# Side-chain swaps in a minibinder against a DM2 domain-containing protein

The starting design was a helical minibinder of 77 residues, set against a DM2 domain-containing protein from Pseudomonadota. Every structure and binding outcome described here was computed, not measured.

Target sequence: MSRSREERGEEETRKAEAKVKKTGKPAGGARGGITAPVQPSEDLASIVGSDRLPRSEVVKKVWDYIKKNDLQNPKDRREILADDNLRKVFGTKKVTMFEMNKHLSRHLAA

Starting design: QELSEEELEELAWAIGDFFVYLLENGELSMSVEDAFEFFKEQFAYSSFGELVKYLTFEQFKEIFEEYREYYEEELEQ

Computed backbone of the complex, before any changes:
């Protein structure tokens, strides 16, 4: 029985998804759920990795990817011109910032 | 200090995801003031945390209400 209190958290971390969620914040709680860990789809994982992570961190990684690859339309910075990788997630070459969040939500599982 | 244009754009994406999350969970009845405080609390410990410190209510409200207008149009049938 090697499970200390932190190790029991680590065993619960083998259920890993829950530990990646901020401990002390209930997953799926109405106002606290935005930070709950989510599972990226395989297509999204090519951009943000396959590990469960807070939804806010998915958004950060996608934004970093967009900036790194200069995917904003210079004539309308609210429009993203998807490369091959993002096209797998969006299903289209052009996505507005409003549409992008809907696409991301479909590629995230609780 | 003040958020750069790029930093504000970054936060706009975070606010949008926050909006969609509230929409999907039926939480859009909260006031925009409550939404702002909740957004700051939820994102304080994220990679956005340093930017959130400098976000003003007026910046948040402008972006949040743009999402509300977009989704109200989409939701009308």
């Amino acid at each position: 029985m090697s499970r200390s209190r932190e190790e029991r958290g680590e065993e619960e971390t083998r259920k890993a998804e829950a530990k990646v969620k901020k401990t002390g914040k209930p997953a799926g709680g109405a106002r606290g759920g935005i930070t709950a860990p989510v599972q990226p789809s395989e297509d999204l994982a090519s951009i943000v990795g396959s590990d469960r992570l807070p939804r806010s961190e998915v958004v950060k990684k996608v934004w970093d990817y967009i900036k790194k690859n200069d995917l904003q339309n210079p004539k309308d910075r609210r429009e993203i011109l998807a490369d091959d990788n993002l096209r797998k997630v969006f299903g289209t070459k052009k996505v507005t910032m409003f549409e992008m969040n809907k696409h991301l939500s479909r590629h995230l599982a609780a | 200090q003040e958020l750069s244009e790029e930093e504000l754009e970054e936060l706009a994406w975070a606010i949008g995801d926050f909006f969609v999350y509230l929409l999907e969970n039926g939480e859009l009845s909260m006031s925009v003031e409550d939404a702002f405080e909740f957004f700051k609390e939820q994102f304080a410990y994220s990679s956005f945390g340093e930017l959130v410190k400098y976000l003003t209510f007026e910046q948040f409200k402008e972006i949040f209400e743009e999402y509300r207008e977009y989704y109200e149009e989409e939701l009308e049938q």

The binder's helix 1 lay across the target's Val59, Trp63, Met97 and Met100, a nonpolar patch bordered by arginines and lysines. On one flank, helices 2 and 3 and the loop between them met the target's Ile34, Ser56, Glu57 and Lys60. On the other, helix 4 covered the target's Phe98 and Lys102. Each variant was made from the best design so far, the incumbent, and compared with it.

## E10H

The binder's Glu10, in helix 1, rested against the target's Trp63 and formed a salt bridge with Lys60, but also lay near the target's like-charged Asp64. The model suggested that E10H left affinity lower than before.

Histidine kept the Trp63 contact and lost Lys60. The salt bridge was probably worth more than any relief from repulsion, and the starting design remained the incumbent.

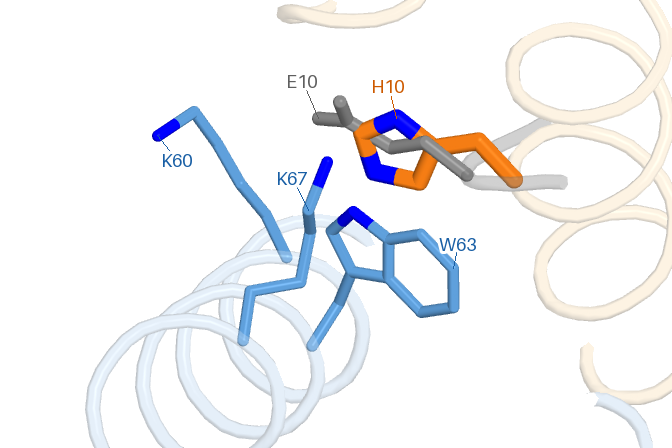
E10H is shown with the old side chain in gray, the new one in orange, and the target's Lys60, Trp63 and Lys67 in blue. Each close-up shows one of several predicted models, with close polar atoms joined by dashes; a bond that most other predictions lack is treated as absent in the text.

## E9I

Next door, the binder's Glu9 touched the target's Trp63, hydrogen-bonded to Gln72 and paired with Arg77. When isoleucine replaced it, predicted binding went up.

Ile9 lay against the target's Trp63, Arg77 and Arg78, while the binder's Glu6 took over the polar bonds to Gln72 and Arg77. Arginine has a hydrocarbon stem beneath its charge, so the swap may have added nonpolar packing at little polar cost. E9I was carried forward.

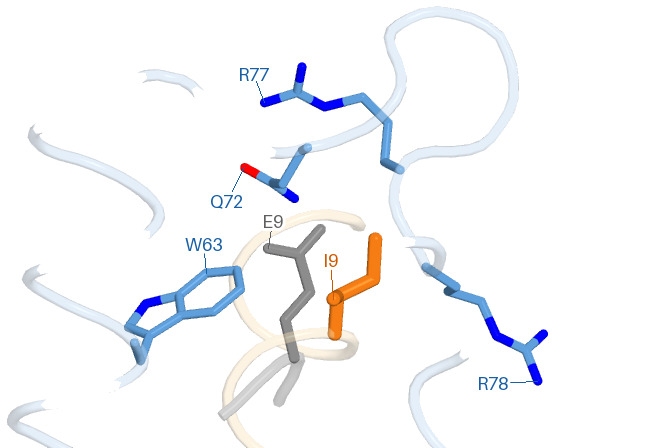
E9I is shown beside the target's Trp63, Gln72, Arg77 and Arg78.

## S47G

Ser47, in the binder's loop before helix 3, touched the target's Lys60 and hydrogen-bonded to Glu57 through both backbone and side chain. For the S47G variant, computed affinity held steady.

Glycine retained only the backbone bond, suggesting that the serine hydroxyl added little. The swap was not kept.

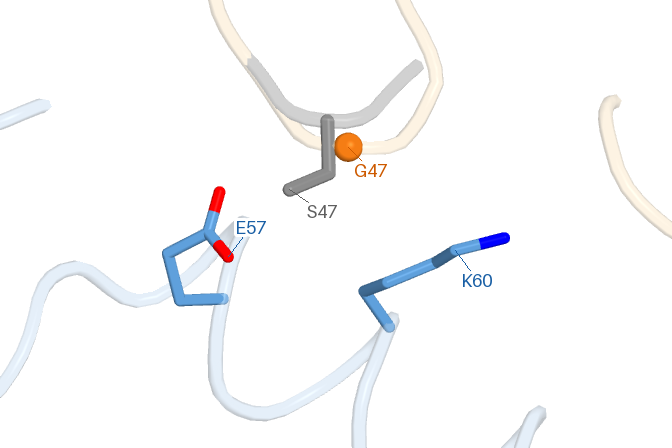
S47G is shown with the target's Glu57 and Lys60.

## W13Y

The binder's Trp13 reached from helix 1 into the target's Trp63, Ile66, Ile80, Met97 and Met100. The model suggested that W13Y raised affinity above the incumbent's.

Tyrosine kept all those neighbors except Ile66, and its backbone gained a hydrogen bond to the target's Asn101. The smaller ring may have let the helix settle more comfortably while still covering the nonpolar patch. The incumbent became E9I+W13Y.

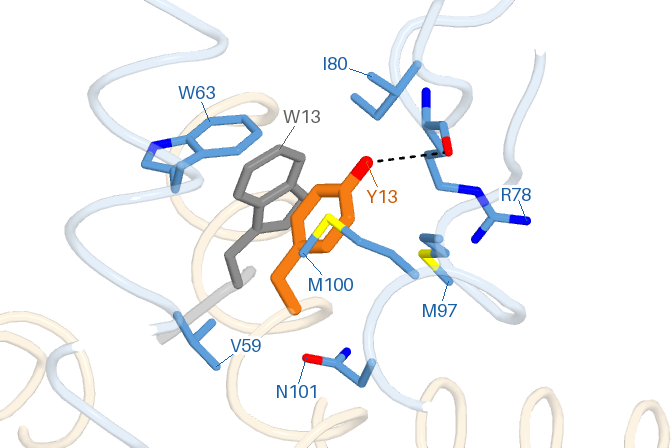
W13Y is shown among the target's Val59, Trp63, Arg78, Ile80, Met97, Met100 and Asn101.

## Y13R

Y13R replaced the tyrosine that now contacted the target's Trp63, Ile80, Met97, Met100 and Asn101. With this swap, predicted binding went down sharply.

The binder could no longer be placed reliably, so no new contacts could be assigned. Burying a positive charge among nonpolar groups, on an already basic surface, was a likely cause. Tyr13 stayed.

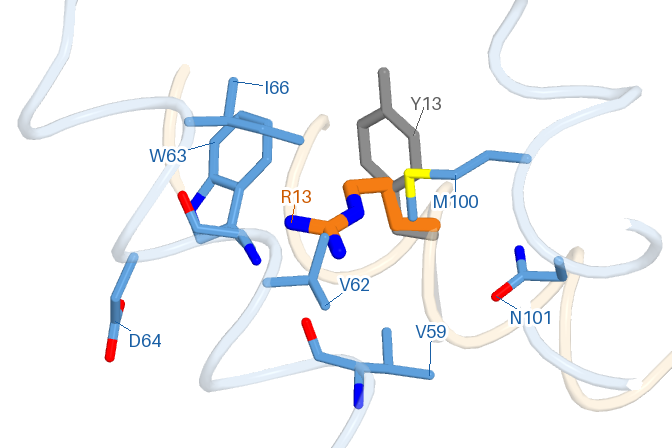
The Y13R variant is laid onto the earlier design's pose, near target residues including Val59, Trp63, Ile66 and Met100.

## A12F

The binder's Ala12, also in helix 1, touched the target's Met97. For the A12F variant, modelled affinity was about the same.

Phenylalanine reached the target's Arg78 and Phe98 as well as Met97. Elsewhere, the binder's Tyr13 traded the target's Ile80 for Val59, and the binder's Tyr67 lost Met97. Gains and losses may have cancelled, and Ala12 was retained.

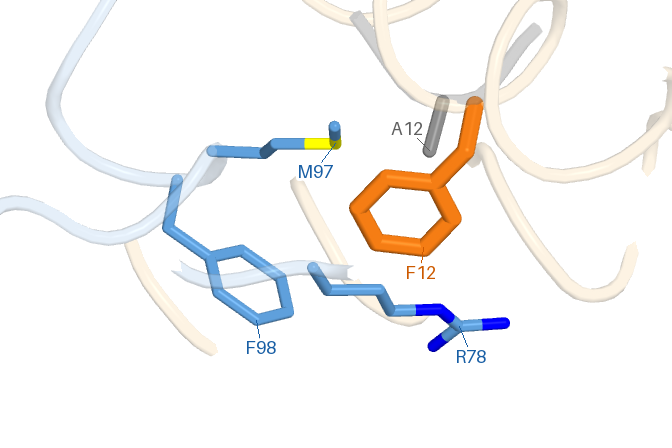
A12F is shown with the target's Arg78, Met97 and Phe98.

## Y13E

Y13E put an acid where the binder's tyrosine ring had met the target's Trp63, Ile80, Met97 and Met100. The model suggested that this left affinity lower than before.

Glutamate still touched Trp63 and both methionines and hydrogen-bonded to the target's Asn101, but it lost Ile80. With both charges faring worse than tyrosine, the site appeared to prefer a neutral aromatic group. The incumbent was unchanged.

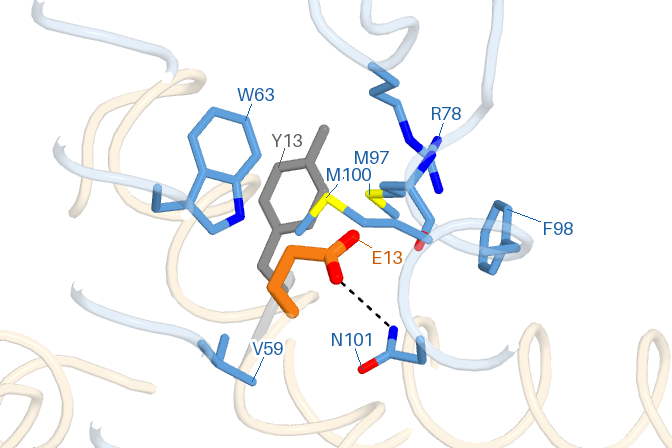
Y13E is shown among target residues including Trp63, Met97, Met100 and Asn101.

## Y21F

Farther along helix 1, the binder's Tyr21 lay against the target's Ala30, Gly33 and Ile34 and hydrogen-bonded to their backbone. When it became phenylalanine, predicted binding stayed put.

Phe21 made none of those hydrogen bonds but still covered Gly33 and Ile34, so the ring probably mattered more than the hydroxyl. The incumbent kept Tyr21.

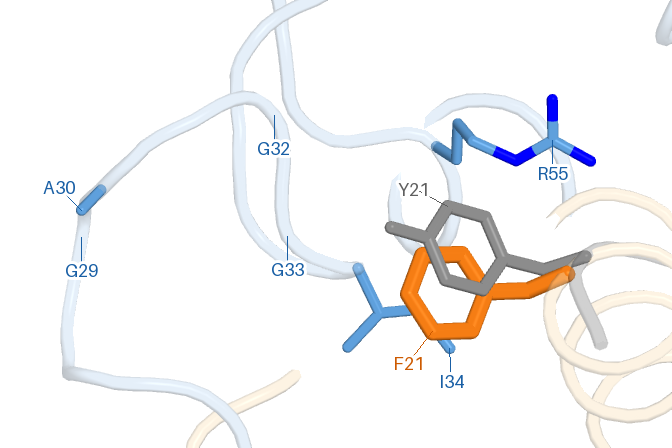
Y21F is shown beside target residues including Ala30, Gly33, Ile34 and Arg55.

## F38V

The binder's Phe38, in helix 2, leaned on the target's Ala30 and Arg31. For the F38V variant, computed affinity held steady.

Valine made no lasting contact with the target. This glycine-rich stretch of the target may be too mobile for the phenylalanine's contacts to have counted for much. The swap was not adopted.

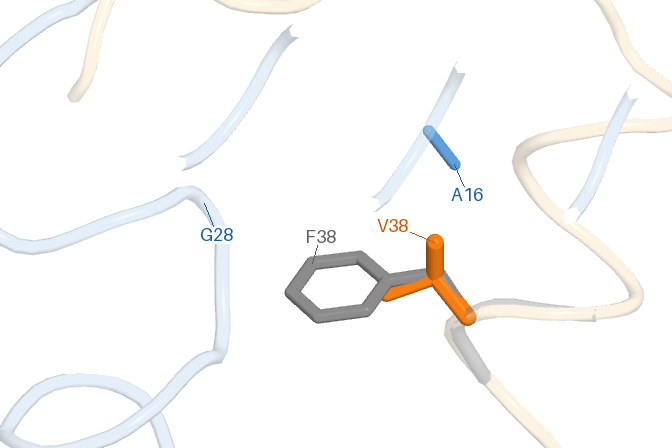
F38V is shown with the old binder laid onto the new pose and the target's Ala16 and Gly28 drawn.

## E24R

Near the end of helix 1, the binder's Glu24 hydrogen-bonded to the target's Ser105. The model suggested that E24R left affinity far lower than before.

Arginine found no stable partner, and the binder shifted. Its Tyr13 lost the target's Ile80 and Asn101, and its Val20 also parted from Asn101. Reversing a charge near basic target residues such as Arg55 plausibly disturbed the seating of the whole helix. Glu24 stayed.

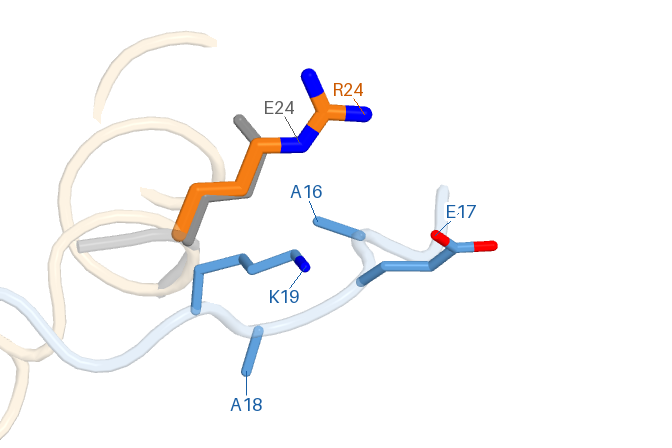
E24R is shown with the old binder laid onto the new pose, alongside the target's Ala16, Glu17, Ala18 and Lys19.

## D17H

The binder's Asp17, a helical turn beyond Tyr13, touched the target's Val59 and formed a salt bridge with Arg55. With histidine there, predicted binding stayed about level.

His17 touched the target's Arg55, Val59 and Asn101, with hydrogen bonds to Arg55 and Asn101. Either these replaced the salt bridge's contribution or it had contributed little. The swap was not carried forward.

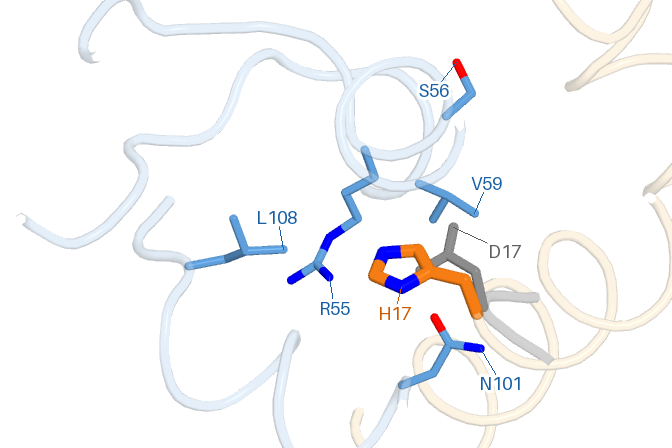
D17H is shown with the target's Arg55, Ser56, Val59, Asn101 and Leu108.

## Y67L

In helix 4, the binder's Tyr67 covered the target's Met97 and Phe98 and hydrogen-bonded to the Met97 backbone. For the Y67L variant, modelled affinity held steady.

Leucine kept only Phe98, which the binder's Ile63 now touched too. Nonpolar cover of that ring seemed sufficient. The incumbent retained Tyr67.

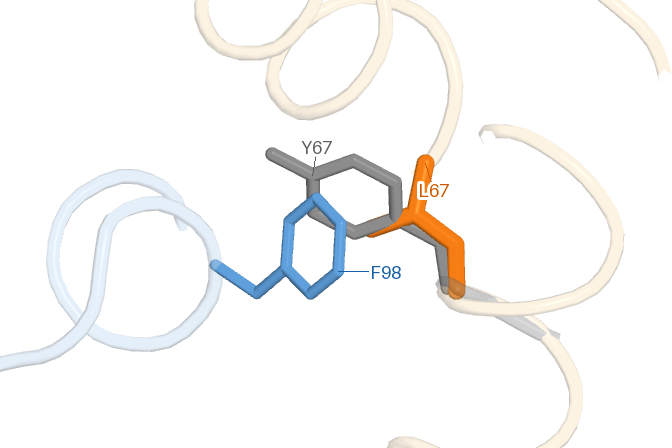
Y67L is shown beside the target's Phe98, with the old binder laid onto the new pose.

## D17S

D17S replaced the binder's aspartate that paired with the target's Arg55 and touched Val59. The model suggested that this left affinity far higher than before.

Serine touched only Val59, while the binder's Tyr21 gained contact with the target's Arg55, and its Tyr71 with the target's Lys102. Histidine had also removed the negative charge, without benefit, so serine's small size may have helped its neighbors settle. The contacts alone did not explain so large a gain. The incumbent became E9I+W13Y+D17S.

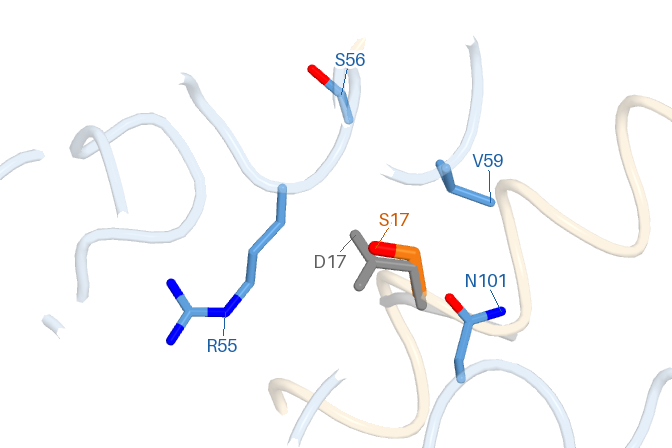
D17S is shown with the target's Arg55, Ser56, Val59 and Asn101.

## Y67F

The binder's Tyr67 still lay on the target's Met97 and Phe98, bonded to the Met97 backbone. When Y67F removed its hydroxyl, predicted binding stayed put.

The ring kept both neighbors without the hydrogen bond, which, as with leucine, looked dispensable. The incumbent stood.

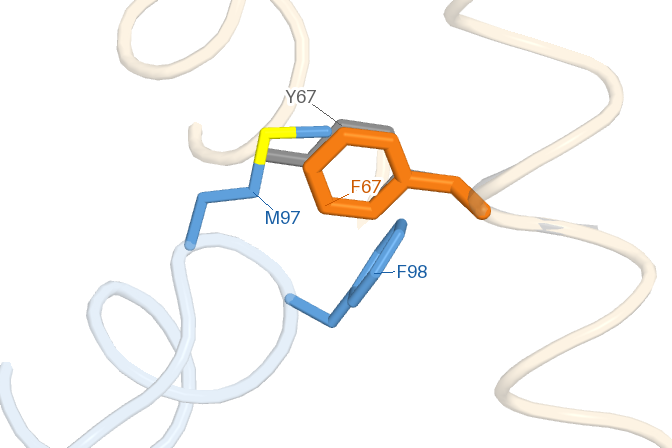
Y67F is shown with the target's Met97 and Phe98.

## E10D

In the incumbent, Glu10 paired with the target's Lys60 and both touched and hydrogen-bonded to Trp63. For the E10D variant, computed affinity declined steeply.

Aspartate, a methylene shorter, kept Trp63 but paired with the target's Lys67 instead, and the binder's Glu6 lost its bonds to the target's Lys67 and Gln72. Both swaps at position 10 had given up Lys60, suggesting that reach mattered as well as charge. Glu10 stayed.

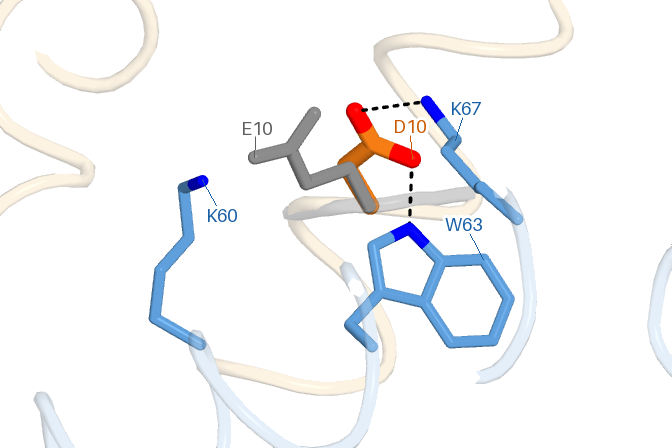
E10D is shown with the target's Lys60, Trp63 and Lys67.

## Y21I

The binder's Tyr21 now rested on the target's Gly33, Ile34 and Arg55, hydrogen-bonded to the Gly33 backbone. The model suggested that Y21I left affinity lower than before.

Isoleucine touched the target's Gly32, Ile34 and Arg55. The binder's Glu24 gained a salt bridge to Arg55, but its Val20 lost the target's Lys102, and its Tyr70 a hydrogen bond to the target's Glu99. Since phenylalanine had been tolerated earlier, the missing flat ring was a likelier cause than the missing hydroxyl. The swap was dropped.

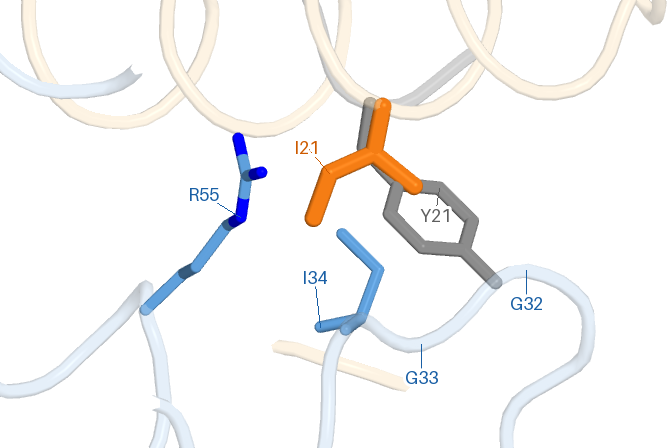
Y21I is shown with the old binder laid onto the new pose, beside the target's Gly32, Gly33, Ile34 and Arg55.

## E9I+W13Y+D17S

The best design overall carried E9I+W13Y+D17S. Its interface was modelled with confidence, and it was predicted to bind far better than the starting design.

Final design: QELSEEELIELAYAIGSFFVYLLENGELSMSVEDAFEFFKEQFAYSSFGELVKYLTFEQFKEIFEEYREYYEEELEQ

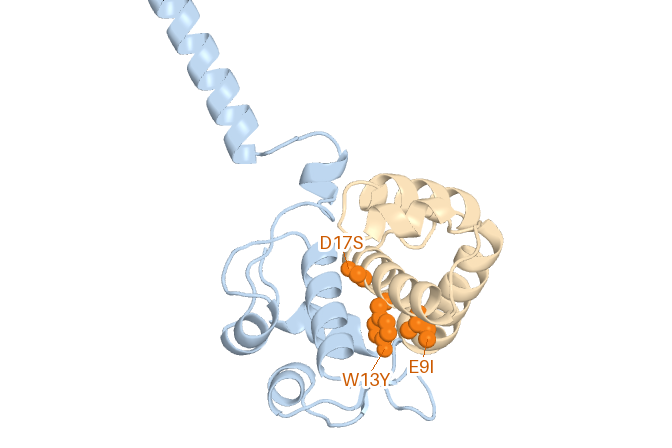
The whole final complex is shown with the target in pale blue, the binder in pale orange, and the side chains that differ from the start as orange spheres.

## What this target wanted from a binder

The predictions favored an interface carried by the binder's helix 1, with nonpolar packing and well-placed acids. They preferred isoleucine to glutamate at position 9, beside the target's Trp63 and Arg77, and tyrosine at 13, among its Trp63, Met97 and Met100. Small, neutral serine did best at binder position 17, and an aromatic ring suited 21, against the target's Gly33 and Ile34. Glutamate was favored at binder positions 10 and 24, reaching the target's Lys60 and Ser105 respectively.

Binder positions 12, 38, 47 and 67 tolerated the swaps tried without predicted gain, even where contacts were added. The changes the predictions argued against were either charge at 13, histidine or a shorter acid at 10, a branched aliphatic in place of the ring at 21, and a positive charge at 24.